Mutating a minibinder against Pseudomonas glutamate 5-kinase

The target, glutamate 5-kinase from Pseudomonas (possibly one domain of it): MGMRDDIQSELAEAFDDDLADAVSQVTGSYTGPGVFDPLTETTTAETIVYTGRGVISGFKVERIDGANIKSGDARCVILSNEISAVPDVGHRFSADGTNYTVHSVSPDPAGATYQLHLRRA

The starting binder, 67 residues long: RSEKEIERLLEEKEKELDAVIEEKKKNGGKVTASMVVDVLEILTEMLKINPDASPYWAKYIKLLAAR

A model of the two together, with the target as the first chain:
Amino acid sequence: MGMRDDIQSELAEAFDDDLADAVSQVTGSYTGPGVFDPLTETTTAETIVYTGRGVISGFKVERIDGANIKSGDARCVILSNEISAVPDVGHRFSADGTNYTVHSVSPDPAGATYQLHLRRA
Amino acid sequence: RSEKEIERLLEEKEKELDAVIEEKKKNGGKVTASMVVDVLEILTEMLKINPDASPYWAKYIKLLAAR
Repeated sequence: MGMRDDIQSELAEAFDDDLADAVSQVTGSYTGPGVFDPLTETTTAETIVYTGRGVISGFKVERIDGANIKSGDARCVILSNEISAVPDVGHRFSADGTNYTVHSVSPDPAGATYQLHLRRA
Repeated sequence: RSEKEIERLLEEKEKELDAVIEEKKKNGGKVTASMVVDVLEILTEMLKINPDASPYWAKYIKLLAAR
């Protein structure tokens, strides 16, 4: 089992048990590419939705500068193997009843997690 | 980047991880979402410094999860 799989297994096991109280269900969505319908001669785009488990927390106050990191921004870490789409800048994102836009995404070098900077919608 | 510099940077990150584990102990052993995200961010930075740093993930996830 490779390094990515080992990290993912360790995290998933912890998320299931001892860290479960810190884990939230998260939902992301975005507008897919337009699809031309030749019968109606219209182009429609569909909303793509994905869900998974993640840990979400605000930024510590000393990190908030009002420009790069704003008050109300959040950090979120998601297991990459538990979601059906790749989070990207501009996706809508919700956790714990709060709506965000994905401001940036940083995968870890092993590819085991996505690290998201979220901004209130 | 020299091996000595890599070792120093990893030692700095390990101290940051130990500080989160101490924060957990002072919080009655209760883990918070902030602690989990902090640990995962630090571990990610360690992988950027040294791709062979995956054993730190196993160690600190277990320490964070321990009761």

The target site has a hydrophobic middle, formed by helical M3, I7 and L11, strand residues V55 and V77, and loop residue L19. Binder helices 2 and 3 cover it with V36, V37, L40, S54, W57 and I61. Binder D38 and E41 pair with a basic patch of target K60, R63 and R75. Binder T44 hydrogen bonds to target Q115, while binder L47 and K48 rest on target loop residue P109.

All structures and binding effects here come from computational prediction, not laboratory tests.

1. Changing E to R at position 7, A to G at position 58 and K to R at position 62 is predicted to render the binder more potent. In helix 3, K62 only grazes target E10, whereas R62 forms a salt bridge with it, and binder I61 now packs there too. Arginine's reach plausibly helps, since G58 hardly meets the target and R7, in helix 1, has no lasting contact, but no mutation is tested alone. This mutant becomes the running best.

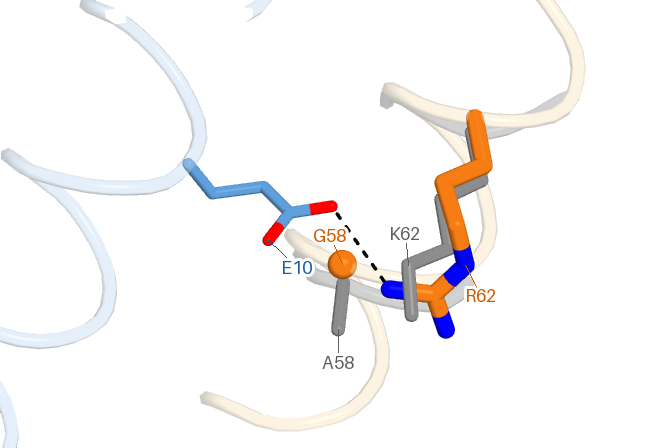
K to R at position 62 and A to G at position 58 near target E10, with old side chains gray, new ones orange and target residues blue. Each close-up shows one of several predicted models, with close polar atoms joined by dashes; the discussion ignores those that don't recur across predictions.

2. Binding is modelled for A to F at position 33, V to W at position 36 and A to K at position 65, which hurt it badly. In helix 2, F33 gains packing against target L19, A22 and V55, while W36 leaves target V55 for L11, A14 and L19. K65 trades target D18 for salt bridges with E10 and E13. Binder V37 also loses target V55, and binder L40 its backbone hydrogen bond to target Q115, so the bulky rings may unseat the helix.

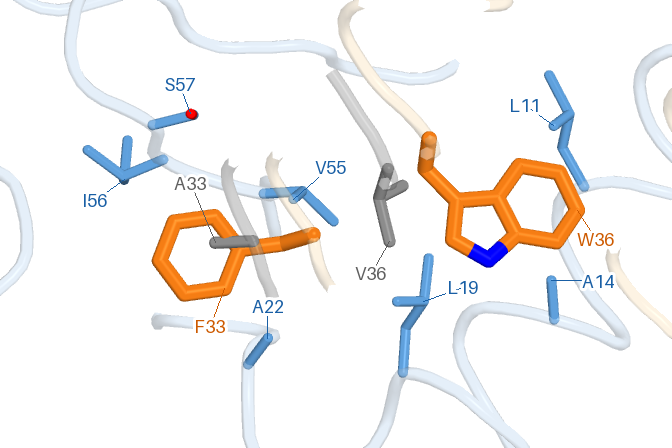
A to F at position 33 and V to W at position 36, with target L11, L19, A22 and V55.

3. The binder is altered by T to S at position 44 and W to L at position 57, and its predicted grip loosens. S44 loses threonine's packing and its hydrogen bond to target Q115. In helix 3, W57 spans target I7, L11 and T113, but leucine reaches only I7. Both smaller side chains probably leave space unfilled.

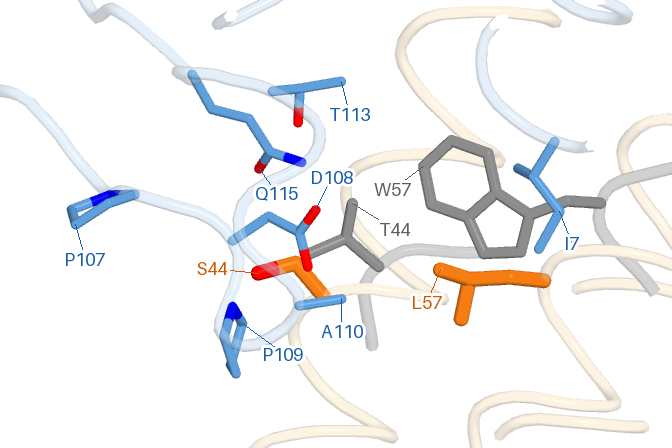
T to S at position 44 and W to L at position 57, with target I7, D108, T113 and Q115.

4. Introducing A to F at position 33, D to N at position 38 and I to V at position 61 sharply decreases predicted affinity. The mutant cannot be placed reliably on the target, so there are no new contacts to read. Plausible costs are crowding at 33, losing the charge that pairs with target K60 and R75, and thinner packing against target E10 and L11.

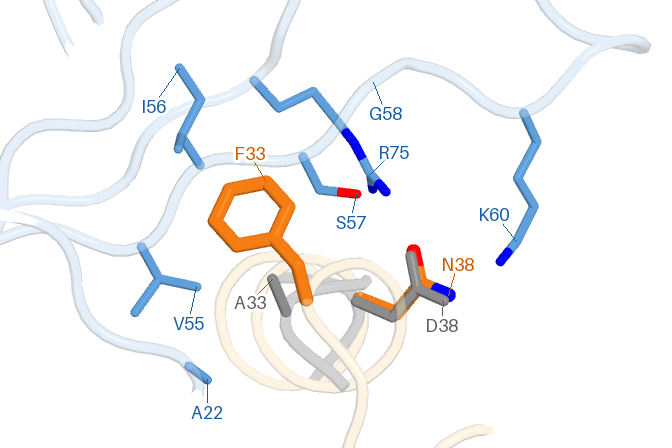
A to F at position 33 and D to N at position 38, laid onto the earlier design's pose near target A22, V55, K60 and R75.

5. With D to Q at position 38, E to H at position 41 and S to E at position 54, the computed interaction suffers greatly. Helix 2 loses its salt bridges to target K60, R63 and R75, although H41 hydrogen bonds to target Q115. E54 adds packing on target I7 but brings a negative charge close to target D6. Lost attraction and new repulsion could both contribute.

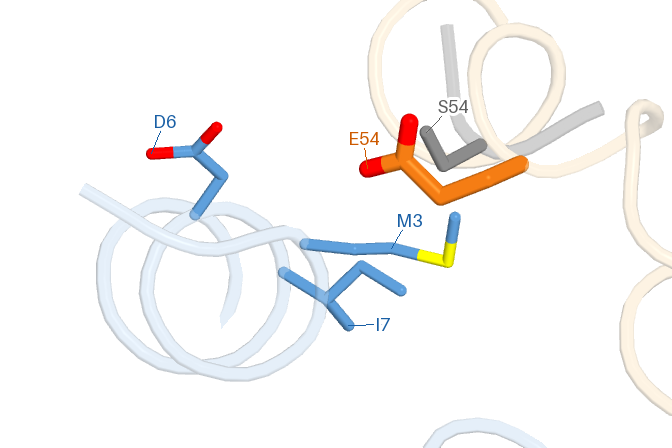
S to E at position 54, with target M3, D6 and I7.

6. Changing S to A at position 54 and Y to W at position 60 is expected to render the binder more potent. In helix 3, S54 contacts target M3, while A54 contacts both M3 and I7, and a methyl group seems a better match for those nonpolar neighbours than a hydroxyl. Neither ring at 60 steadily contacts the target, so any effect there may be indirect. Both mutations join the running best.

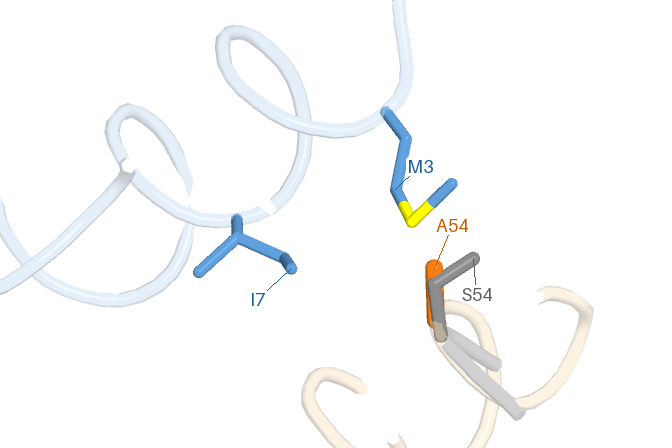
S to A at position 54, with target M3 and I7.

7. Binding is modelled for E to Y at position 23, L to N at position 40 and L to F at position 47, which hurt it severely. N40 keeps target V77 but loses L11, and a polar amide is probably costly in this hydrophobic spot. F47 spreads from target P109 onto M3 and A110, while binder T44 and W57 each lose some packing. Position 23, in helix 1, stays off the interface.

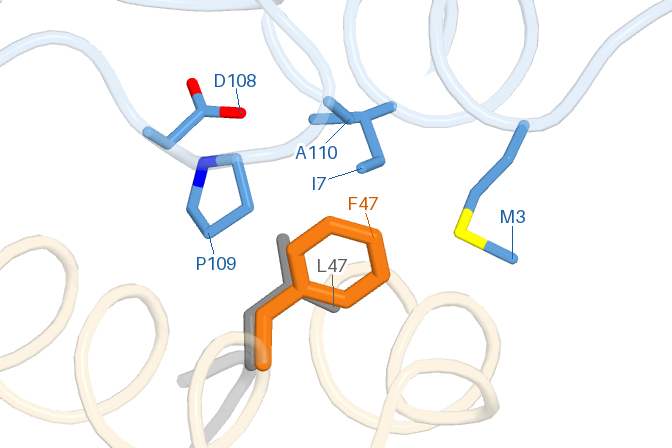
L to F at position 47, with target M3, P109 and A110.

8. The binder is altered by V to A at position 37 and E to R at position 41. Its predicted grip becomes far looser. A37 still contacts target R75 but no longer reaches V55. Where E41 makes salt bridges with target R63 and R75, R41 sets a positive charge beside them. Repulsion is a likely cause, perhaps compounded by the lost packing.

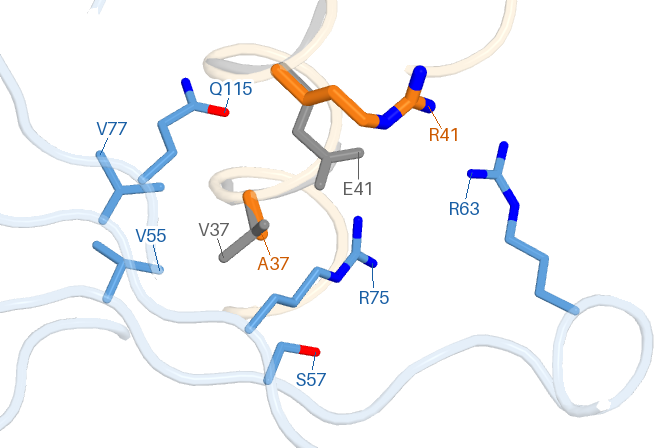
V to A at position 37 and E to R at position 41, with target V55, R63 and R75.

9. Introducing I to R at position 61 and R to K at position 62 greatly decreases computed affinity. R61 takes over the salt bridge to target E10 but gives up isoleucine's packing on target L11, and K62 has no lasting contact. Binder W60 now reaches that leucine, yet apparently neither this nor the relocated bridge replaces the original hydrophobic and charged pair.

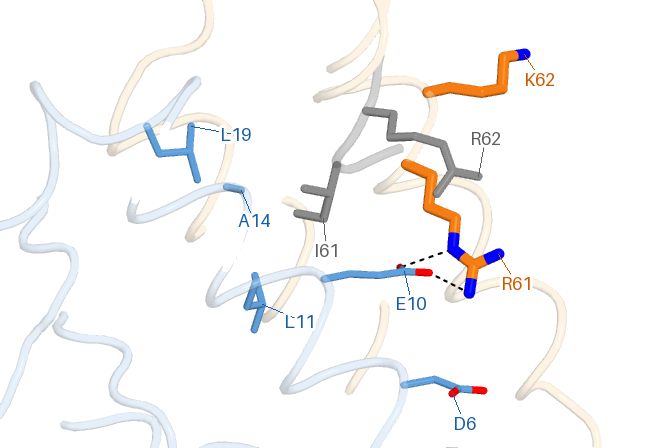
I to R at position 61 and R to K at position 62, with target E10 and L11.

10. With K to E at position 48, A to F at position 54 and L to A at position 64, the predicted interaction suffers heavily. E48 still rests on target P109, and A64 loses only a glancing touch on target L19. F54 contacts target D6 as well as M3 and I7, while binder W57 loses target T113. The ring may displace helix 3, though an acid at 48 could also be unwelcome by the loop carrying target D108.

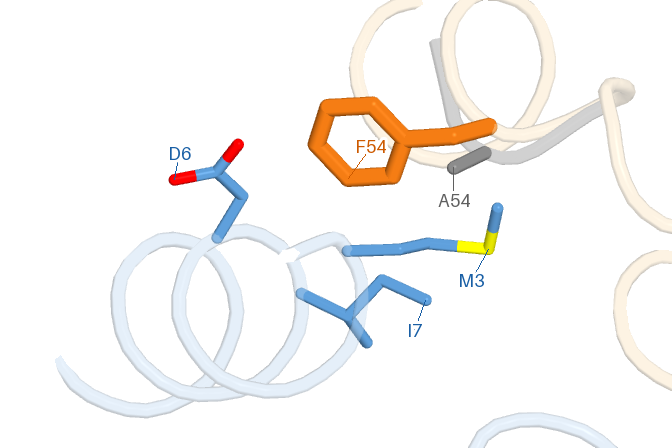
A to F at position 54, with target M3, D6 and I7.

11. Changing V to P at position 31, N to D at position 50 and P to L at position 51 is predicted to render the binder more potent. P31 keeps valine's contact with target L19 and may stiffen the loop before helix 2. Position 51, in helix 3, goes from brushing target M3 to packing against target P109, while loop position 50 stays out of contact. Binder L64 also settles onto target L19. The credit cannot be divided, and all three mutations enter the running best.

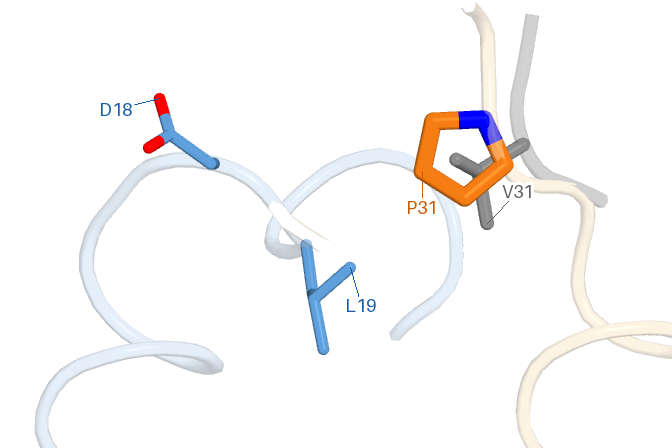
V to P at position 31, with target D18 and L19.

12. Binding is modelled for K to H at position 48 and A to T at position 65, which neither help nor hurt appreciably. H48 lies on target P109 as lysine does, and T65 keeps alanine's contacts with target D18 and L19, although binder L64 loses L19. Both positions seem to tolerate some variation. The running best is unchanged.

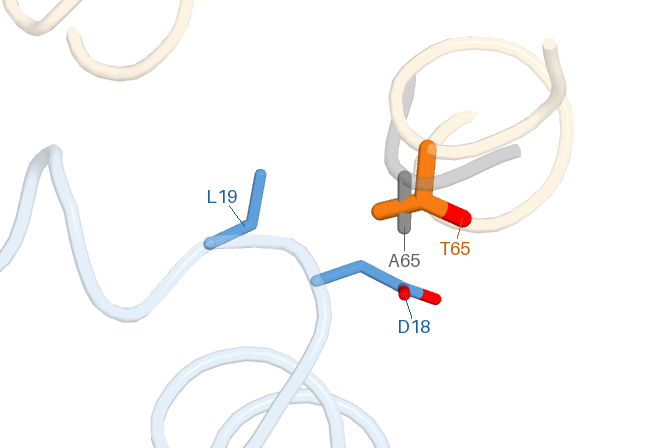
A to T at position 65, with target D18 and L19.

13. The binder is altered by A to N at position 54 and A to K at position 65, and its computed grip loosens markedly. N54 all but loses target M3, which fits a polar amide being a poor partner for methionine. K65, near the end of helix 3, keeps target D18 and L19 and adds A14. Its contacts show no obvious penalty, but it also occurs in mutant 2 and cannot be cleared.

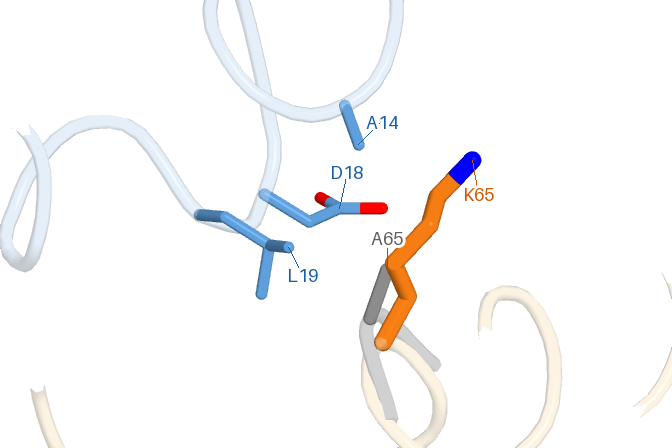
A to K at position 65, with target A14, D18 and L19.

14. Introducing T to N at position 44 and L to F at position 47 strongly decreases predicted affinity. N44 retains the packing on target D108 and Q115 and the hydrogen bond to Q115. F47 adds target M3 and A110 to P109, as in mutant 7. The contacts do not explain the drop, though phenylalanine's presence in both mutants suggests an awkward fit.

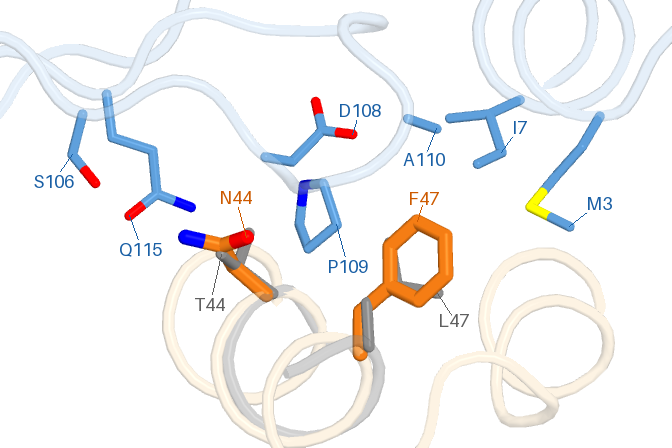
T to N at position 44 and L to F at position 47, with target M3, D108, P109 and Q115.

15. With V to W at position 36 and I to K at position 61, the modelled interaction suffers badly. W36 holds target L19 but loses V55, and binder P31, L64 and A65 all come off that leucine, as though the indole crowds them out. K61 gains salt bridges with target E10 and E13 but leaves L11. As in mutant 9, charge at 61 seems a poor exchange for hydrophobic packing.

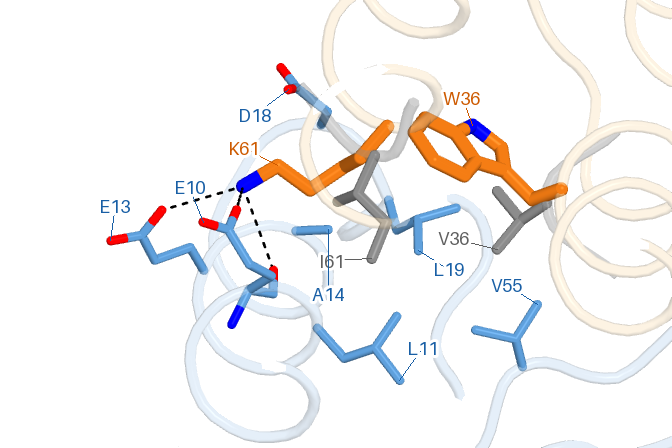
I to K at position 61 and V to W at position 36, with target E10, L11, E13, L19 and V55.

16. Changing S to H at position 34 and L to V at position 51 is expected to leave the binder about as potent as before. Serine, early in helix 2, only skims the target, whereas H34 hydrogen bonds to target S57 and R75 and leans on K60. V51 gives up target P109 and merely brushes M3. The gain and loss may cancel, or both may matter little. Neither mutation is kept.

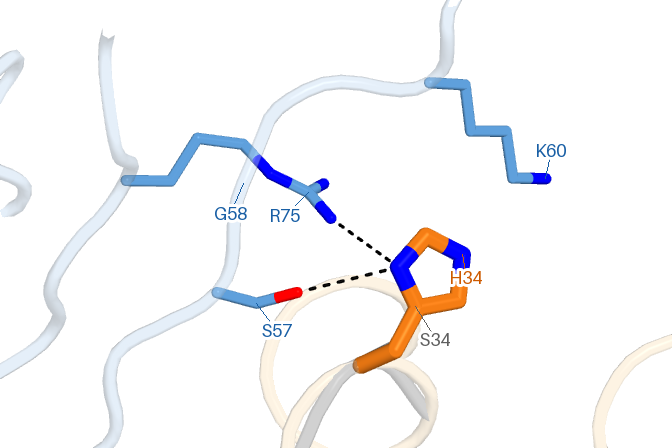
S to H at position 34, with target S57, K60 and R75.

The best design overall is mutant 11, which also carries the mutations of mutants 1 and 6 and is predicted to bind far better than the start, with a confidently modelled interface: RSEKEIRRLLEEKEKELDAVIEEKKKNGGKPTASMVVDVLEILTEMLKIDLDAAPYWGKWIRLLAAR

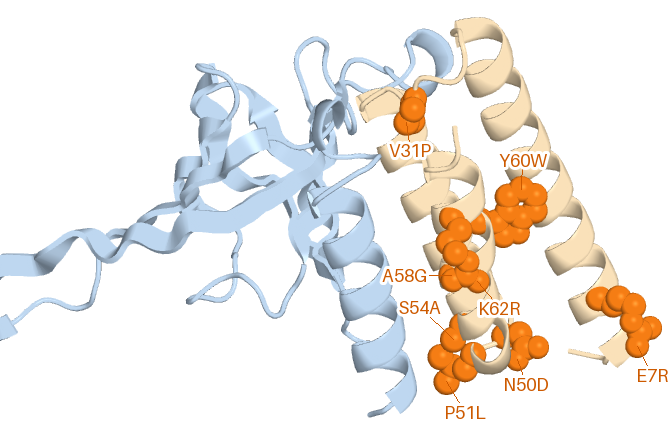
The whole final complex, with the target pale blue, the binder pale orange and side chains that differ from the start as orange spheres.

So what does this target want? The mutations come in groups, so preferences at single positions are inferences. The predictions favor a closely fitted hydrophobic core: modest aliphatic side chains at binder 36 and 37 against target V55, leucine at 40 against target L11 and V77, tryptophan at 57 across target I7, L11 and T113, and isoleucine at 61 on target L11.

Around that core, they favor acids at binder 38 and 41 for target K60, R63 and R75, arginine at 62 for target E10, and threonine at 44 for target Q115. Small, nonpolar alanine suits binder 54 beside target M3. Binder L47 and L51 cover target P109, and binder P31, L64 and A65 surround target L19, with some latitude at binder 34, 48, 51 and 65.

The predictions disfavor large rings at binder 33, 36, 47 and 54, polar or charged replacements at 40 and 61, lysine at 65, smaller side chains at 44 and 57, and neutralizing or reversing the acids at 38 and 41. Added contacts often accompany weaker predicted binding when existing packing is lost.